A leucine at the start of a short helical stretch marks this site on fatty acid-binding protein 5, a small carrier of lipids inside cells. Around it, hydrophobic side chains mingle with lysines and an arginine, bordered by loops. The binder is an antibody Fv.

Target sequence: MASLKDLEGKWRLMESHGFEEYMKELGVGLALRKMAAMAKPDCIITCDGNNITVKTESTVKTTVFSCNLGEKFDETTADGRKTETVCTFQDGALVQHQQWDGKESTITRKLKDGKMIVECVMNNATCTRVYEKVQ

Starting design: VH: QVQLVQSGAEVKKPGASVKVSCKASGYTSTGYFIHWVRQAPGQGLEWMGYIGVGASDIEYNQKFKDRVTMTRDTSTSTVYMELSSLRSEDTAVYYCARWILLEGGIDYWGQGTLVTVSS VL: DVVMTQSPLSLPVTLGQPASISCRSSQSLDDGDIGNFLHWFQQRPGQSPRRLIYKASNLDSGVPDRFSGSGSGTDFTLKISRVEAEDVGVYYCSQDYSDAITFGGGTKVEIK

Folding the sequences together gives this model.
Amino acid sequence: MASLKDLEGKWRLMESHGFEEYMKELGVGLALRKMAAMAKPDCIITCDGNNITVKTESTVKTTVFSCNLGEKFDETTADGRKTETVCTFQDGALVQHQQWDGKESTITRKLKDGKMIVECVMNNATCTRVYEKVQ
Amino acid sequence: QVQLVQSGAEVKKPGASVKVSCKASGYTSTGYFIHWVRQAPGQGLEWMGYIGVGASDIEYNQKFKDRVTMTRDTSTSTVYMELSSLRSEDTAVYYCARWILLEGGIDYWGQGTLVTVSS
Amino acid sequence: DVVMTQSPLSLPVTLGQPASISCRSSQSLDDGDIGNFLHWFQQRPGQSPRRLIYKASNLDSGVPDRFSGSGSGTDFTLKISRVEAEDVGVYYCSQDYSDAITFGGGTKVEIK
Repeated sequence: MASLKDLEGKWRLMESHGFEEYMKELGVGLALRKMAAMAKPDCIITCDGNNITVKTESTVKTTVFSCNLGEKFDETTADGRKTETVCTFQDGALVQHQQWDGKESTITRKLKDGKMIVECVMNNATCTRVYEKVQ
Repeated sequence: QVQLVQSGAEVKKPGASVKVSCKASGYTSTGYFIHWVRQAPGQGLEWMGYIGVGASDIEYNQKFKDRVTMTRDTSTSTVYMELSSLRSEDTAVYYCARWILLEGGIDYWGQGTLVTVSS
Repeated sequence: DVVMTQSPLSLPVTLGQPASISCRSSQSLDDGDIGNFLHWFQQRPGQSPRRLIYKASNLDSGVPDRFSGSGSGTDFTLKISRVEAEDVGVYYCSQDYSDAITFGGGTKVEIK
């Protein structure tokens, strides 16, 4: 079973499925959805004990959050939502649960066959994005 | 030198369909989108929907979703908008317009196609 | 849908005098990082619309510098510093931030 440390490093987006549908469910508008769908971001994950930092970099936007596992924090998402977020590590996956305005979304990051598989879920919309290790 | 050239004016009876073409030329670009916007006589602009890079990259204004179909022929750089079950209130000039992703916004408009629906 | 409200609906102007057109949106058009998704178009009599300003304040290529745009969030303004005869027409604001593109009702500029 993978550990949180196995997710550390720099990851580059290689495949994306269902991302526009997920963003539409989030309420992301037309222009931002199309810009984001064309982006090929890098995701940089660092761990220091139970503190994690996730940085997402693209030519359009850079976002970052840091948190302690199991502790709620305030997150400003790339699309501008202000969420209450909790990150946990469960069954080999980093689970990021976001809540705002009575809504919720879950993002999971899991190592599979040397790749980072990111699943994003809101309501019935499911998105899968596949990242490969860069460094 | 971007040009969007539309097909000619049409006169239709209520209940018929119309198919308007829009051919793009003078510019090579990946990831562009074609929007359709109509303007009834003496009225403002009304967005109908868009068709993007792939055939499944289509969204329609909910007002028209049951009557509009947009298609693309990439070999001729031409998009089509078909409006069915025509009514007199569909009389309008129909524009195709290019939407540029980097700037966010319609930047070039076709010359317009007058569609007249009368009994 | 995001409602775009223009004022005035009709704007008679003396040649050489300034003109100002207001556009308000029912929700913010500001992304923060990328800017405001508000655009201005001019439609001369008998012609297709022409883009003047994109992202609130950027002058499109070939548009005279007597045109300028300003504003942020929900309130936007198009200004013509000195109206010329060729500026007659209807001006529309538009947003493409939401899922549906919407236009203001238009402002008819005419020489009195």

Every structure here is computed, and changes in binding reflect a prediction model's assessment of each interface, not a measurement. Numbering is sequential along each chain. Binder residues carry HC (heavy chain) or LC (light chain), and unlabelled residues belong to the target.

That leucine is Leu30, initially held by HC Tyr50, HC Trp99 and LC Ile101. Binder carboxylates pair with Lys24, Arg33, Lys34 and Lys61. Each variant is built on and compared with the working design, the best so far.

With HC Phe33Ile + HC Glu59Ile + LC Asp31Ala, computed binding goes down. HC Ile33 still lies against Lys34, but HC Ile59 offers Lys24 only nonpolar contact where the glutamate paired with Lys24 and Arg33. LC Ala31 loses the salt bridge to Lys61 and only grazes Leu32. Giving up charge pairing for so little packing is a plausible cause.

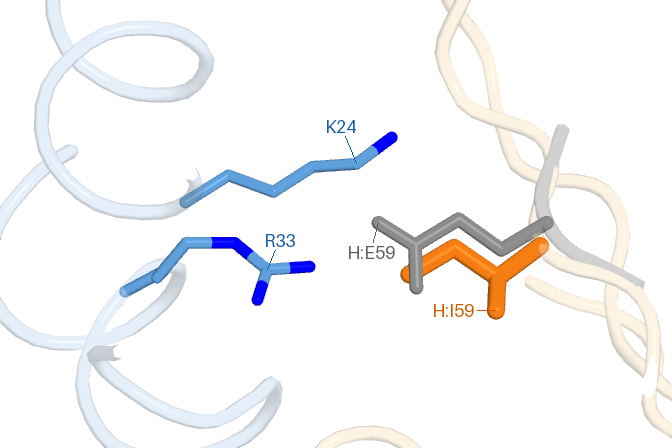
HC Glu59Ile near Lys24 and Arg33, with the old side chain overlaid in gray, the new one orange and target residues blue. In every panel, a dashed line is a polar contact in that particular model; the text follows the consensus of the predictions, so the two can differ.

HC Leu101Val + LC Asp31Asn + LC Tyr97Phe leaves computed binding about level. HC Val101 still meets Lys34, Met35 and Met38, while LC Phe97 slips off Leu32. LC Asn31 keeps Leu32 and hydrogen-bonds to Lys61, suggesting that a full charge is unnecessary there. The starting design stays.

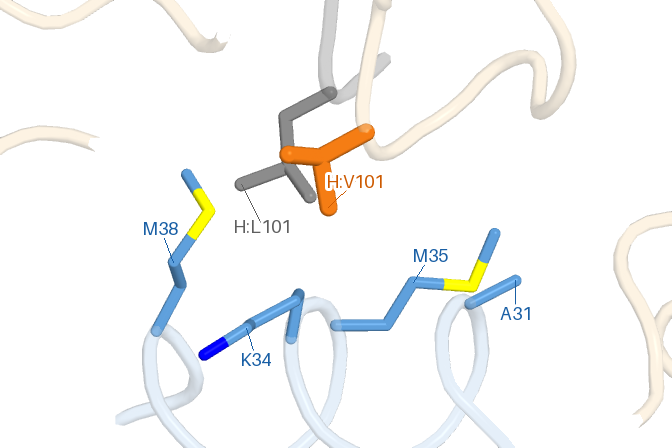
HC Leu101Val beside Lys34, Met35 and Met38.

For HC Phe33Tyr + HC Trp99Phe + LC Asp31Tyr, the modelled interaction gets stronger, and this becomes the working design. The pose shifts. HC Tyr33 moves from Lys34 to Leu30, and HC Phe99 keeps Leu30 and Ala31 but releases Lys34. LC Tyr31 trades the salt bridge for packing against Lys61, whose long hydrocarbon stem can suit a ring, and retains Leu32. HC Tyr50 now hydrogen-bonds to Arg33, and the HC Ile58 backbone to Lys24. No single mutation can take the credit.

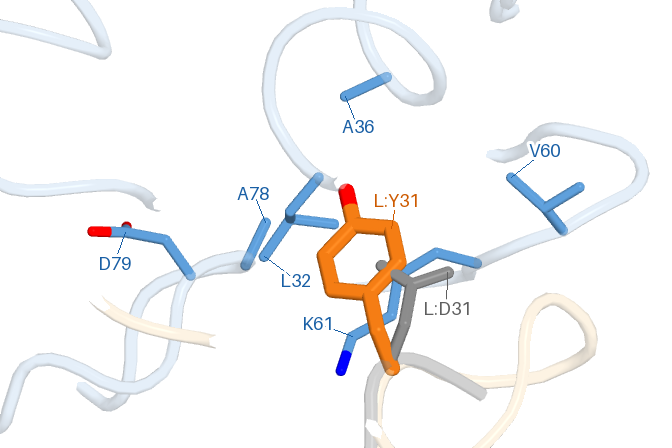
LC Asp31Tyr with Leu32 and Lys61, the old binder overlaid on the new pose.

HC Phe99Glu + HC Leu101Phe + LC Tyr97Asp sends computed binding sharply down. In another shifted pose, HC Glu99 pairs with Lys34 but abandons Leu30 and Ala31, and HC Phe101 leaves Leu30 and Lys34 for Met38. LC Asp97 loses the tyrosine's hold on Leu32 and Asp79. New salt bridges apparently cannot repay this much lost packing.

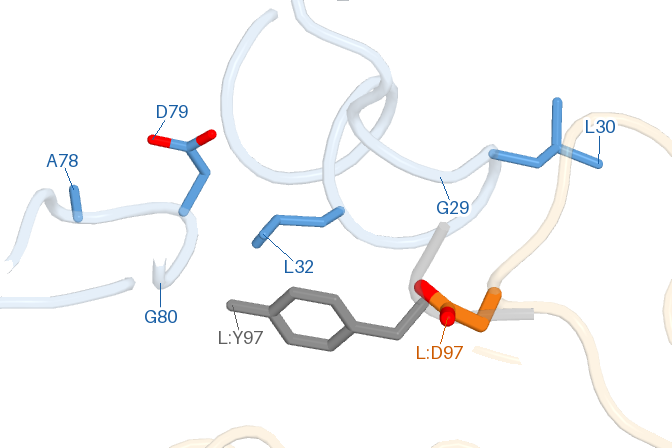
LC Tyr97Asp with Gly29, Leu30, Leu32 and Asp79.

LC Asp99Ser alone raises computed binding and joins the working design. Both residues rest against Gly27 and form a backbone-to-backbone hydrogen bond with it, so the contacts do not explain the gain. The aspartate's original salt bridge to Arg33 is already absent in this pose, and a small neutral side chain may cost less to hold against the loop.

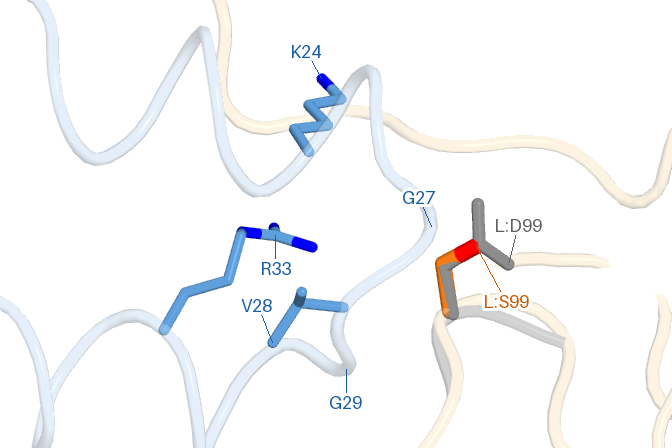
LC Asp99Ser beside Gly27, Val28 and Gly29.

Under HC Leu101Val + HC Gly104Val + LC Tyr31Asp, the modelled interaction gets much weaker. The pose moves, HC Val101 and HC Tyr33 come off Leu30, and HC Val104 finds no steady partner. LC Asp31 recovers the salt bridge to Lys61 but loses Leu32. Since the same valine at HC 101 is tolerated in an earlier variant, the setting or the accompanying mutations probably matter.

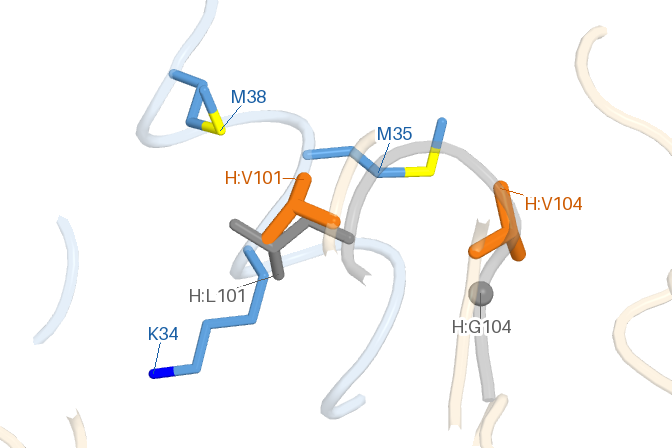
HC Leu101Val and HC Gly104Val with Lys34, Met35 and Met38, the old binder overlaid on the new pose.

HC Phe99Leu + HC Leu102Asp + HC Gly104Ile makes little difference to computed binding and is not kept. HC Leu99 loses the ring's contact with Leu30 and Ala31, HC Asp102 only brushes Met35 as before, and HC Ile104 has no steady contact. Meanwhile HC Asp57 pairs with Lys24 and Arg33, and HC Tyr33 hydrogen-bonds to Lys34, which may compensate.

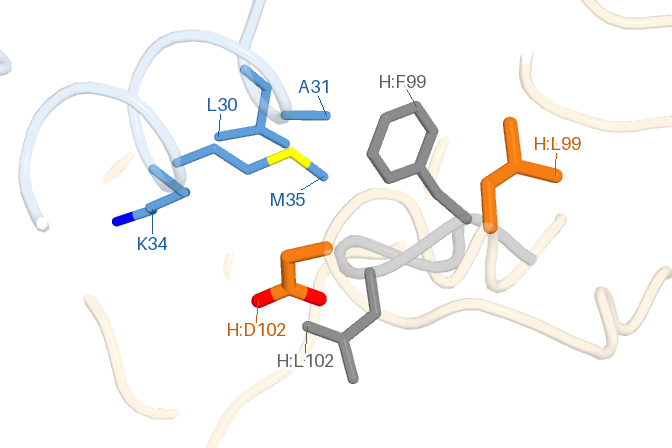
HC Phe99Leu and HC Leu102Asp with Leu30, Ala31, Lys34 and Met35.

With LC Tyr31Met + LC Tyr97Trp + LC Ser98Leu, computed binding falls steeply. LC Met31 keeps Lys61 but not Leu32, and the bulkier LC Trp97 keeps Leu32 but not Asp79. LC Leu98 merely skims the target, and the backbone bond from LC Asp33 to Val60 disappears. Each tyrosine seems to span partners that its replacement cannot hold together.

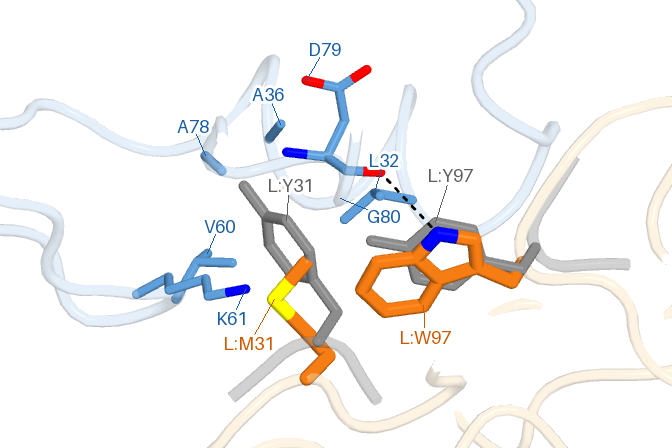
LC Tyr97Trp and LC Tyr31Met with Leu32, Lys61 and Asp79.

LC Tyr97Phe on its own leaves the modelled interaction essentially unchanged, so the tyrosine stays. The hydrogen bond to the Asp79 backbone goes with the hydroxyl, but the ring still lies against Leu32 and Asp79, and the backbone bond to Gly29 survives. The hydroxyl therefore looks dispensable.

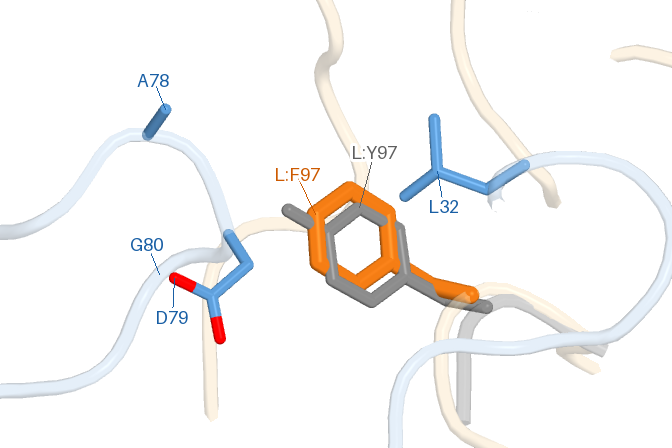
LC Tyr97Phe beside Leu32 and Asp79.

HC Tyr33Val + LC Asp33Trp + LC Tyr97Met weakens the modelled interaction greatly. Yet HC Val33 still touches Leu30, LC Trp33 keeps Val60, and LC Met97 keeps Gly29, Leu32 and Asp79. The only loss is the hydrogen bond that just proved dispensable, so the contacts leave the drop unexplained. Flat, rigid rings may fit HC 33 and LC 97 better than their replacements.

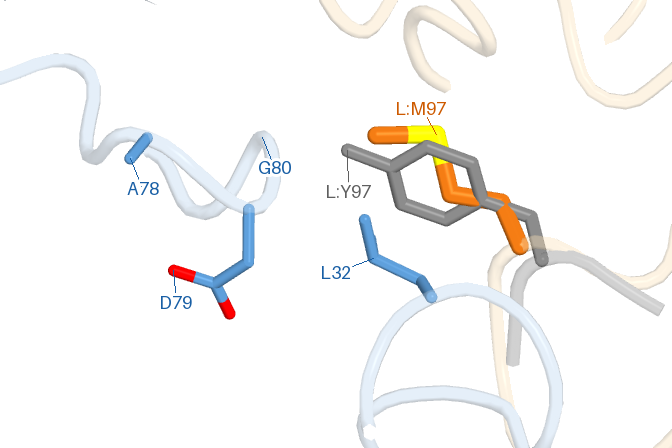
LC Tyr97Met beside Leu32 and Asp79.

After HC Tyr33Lys + LC Phe37Arg + LC Asp96Ser, computed binding goes far down. The model cannot place this binder reliably, so its new contacts are unknown. Previously, HC Tyr33 covers Leu30, LC Phe37 covers Ala31 and Leu32, and LC Asp96 sits at the fringe. Positive charges probably suit this hydrophobic patch poorly, especially with Arg33 and Lys34 next door.

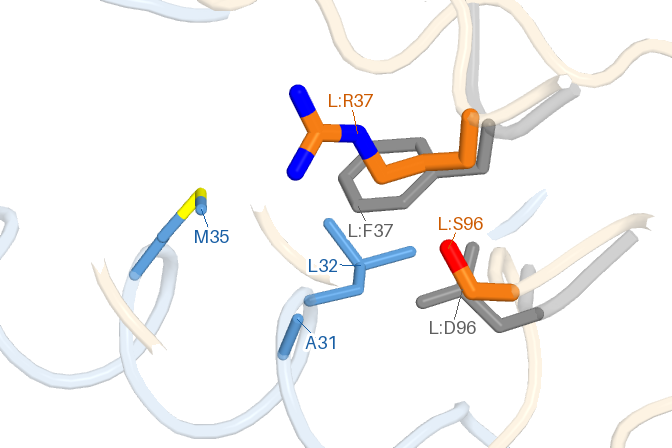
LC Phe37Arg and LC Asp96Ser with Ala31, Leu32 and Met35, the variant overlaid on the earlier pose.

HC Gly104Ala + LC Asp33Lys + LC Asp60Ala strengthens the modelled interaction, and all three mutations are carried forward. HC Ala104 brushes Met35 as well as Ala31, and HC Leu101 gains contact with Ala31. LC Lys33 preserves the aspartate's packing and backbone bond with Val60, while LC 60 has no steady contact either way. Snugger packing near Ala31 may help, but these small changes do not single out a cause.

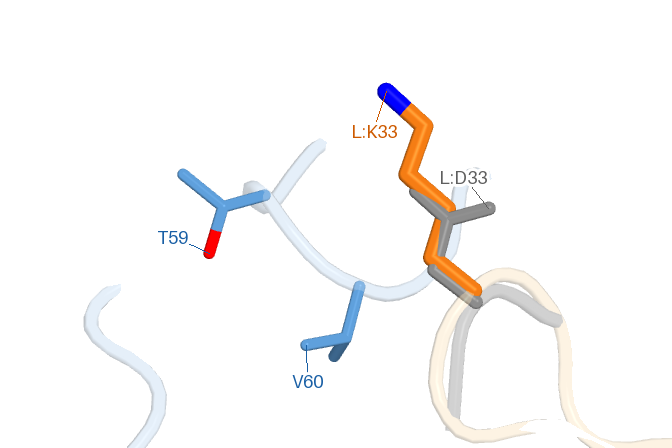
LC Asp33Lys beside Thr59 and Val60.

With HC Leu102Lys, computed binding holds steady, and the leucine stays. Either side chain only grazes Met35. This CDR-H3 position likely has room to keep a charge in solvent.

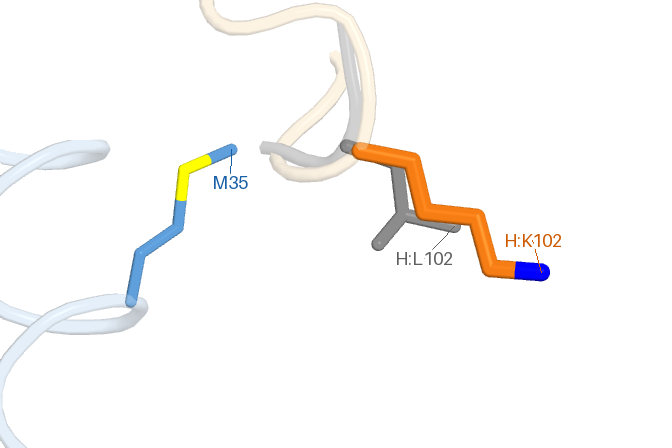
HC Leu102Lys near Met35.

HC Tyr33Leu + LC Tyr31Ile + LC Phe37Leu brings a large fall in computed binding. HC Leu33 keeps Leu30 but cannot make the tyrosine's hydrogen bond to Lys34. LC Ile31 loses Lys61, and LC Leu37 leaves Leu32 and hardly reaches Ala31. HC Leu101 also comes off Leu30 and Ala31. Hydrophobicity alone seems insufficient without the rings' reach and breadth.

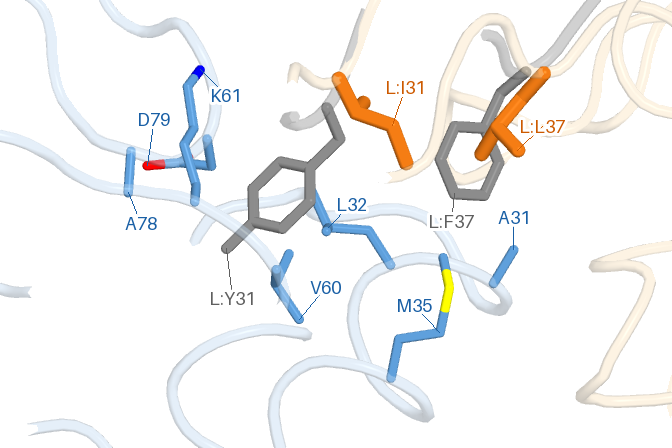
LC Tyr31Ile and LC Phe37Leu with Ala31, Leu32 and Lys61.

For HC Leu102Lys + LC Ile34Leu + LC Tyr97Phe, the modelled interaction stays about the same, and the working design stands. HC Lys102 remains peripheral, LC Leu34 meets Met35 and Val60 as the isoleucine does, and LC Phe97 again sheds only the hydrogen bond to Asp79. The packing is preserved, which probably explains the tolerance.

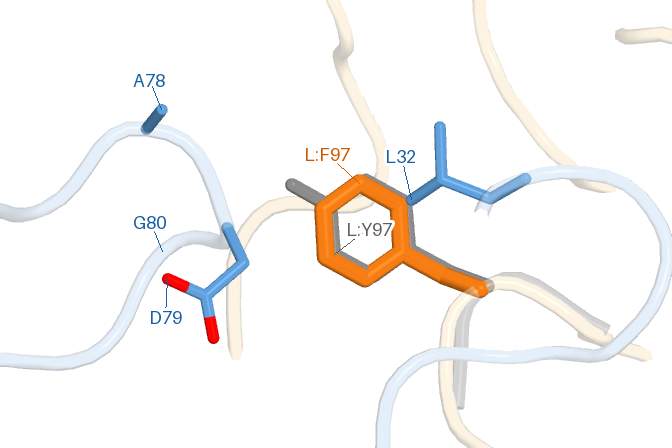
LC Tyr97Phe with Leu32, Ala78 and Asp79.

With HC Phe99Trp + HC Leu101Met + LC Phe37Gly, the modelled interaction becomes far weaker. HC Trp99 regains Lys34, but HC Met101 lets go of Leu30 and Ala31. LC Gly37 has no side chain to cover Ala31 and Leu32, and LC Tyr97 loses Asp79. The gap left by the ring is a likely contributor, though it is not tested alone.

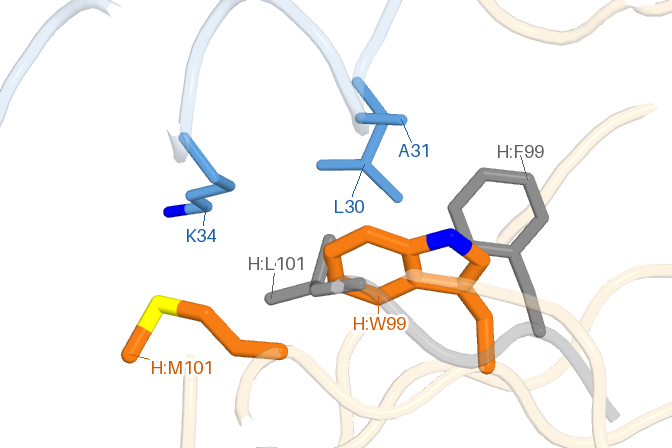
HC Phe99Trp and HC Leu101Met with Leu30, Ala31 and Lys34.

The best design overall carries HC Phe33Tyr + HC Trp99Phe + HC Gly104Ala + LC Asp31Tyr + LC Asp33Lys + LC Asp60Ala + LC Asp99Ser. Its computed binding is far above that of the starting design, and its interface is predicted with confidence.

Final design: VH: QVQLVQSGAEVKKPGASVKVSCKASGYTSTGYYIHWVRQAPGQGLEWMGYIGVGASDIEYNQKFKDRVTMTRDTSTSTVYMELSSLRSEDTAVYYCARFILLEAGIDYWGQGTLVTVSS VL: DVVMTQSPLSLPVTLGQPASISCRSSQSLDYGKIGNFLHWFQQRPGQSPRRLIYKASNLASGVPDRFSGSGSGTDFTLKISRVEAEDVGVYYCSQDYSSAITFGGGTKVEIK

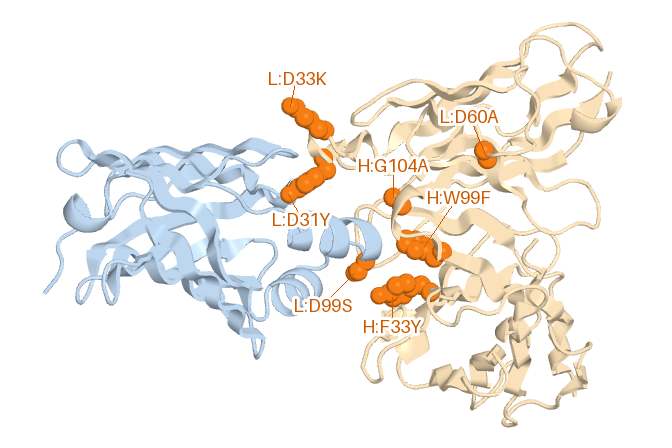
The final complex, with the target pale blue, the binder pale orange and side chains that differ from the start as orange spheres.

The predictions favor broad hydrophobic cover over Leu30, Ala31 and Leu32. HC Tyr33, HC Tyr50, HC Phe99 and HC Leu101 gather around Leu30, while LC Tyr31, LC Phe37 and LC Tyr97 surround Leu32. The case for rings is best at HC 33, LC 31, LC 37 and LC 97, where tyrosine and phenylalanine both serve at the last, although it rests largely on combined mutations. LC 34 accepts isoleucine or leucine against Met35 and Val60.

Around the rim, the favored design pairs HC Glu59 with Arg33 and makes backbone hydrogen bonds to Gly27, Gly29 and Val60. Serine is preferred to aspartate at LC 99, and HC 102 tolerates charge. The predictions argue against placing charges on the hydrophobic patch, shrinking the rings around Leu32, or giving up packing to gain a salt bridge with a nearby lysine.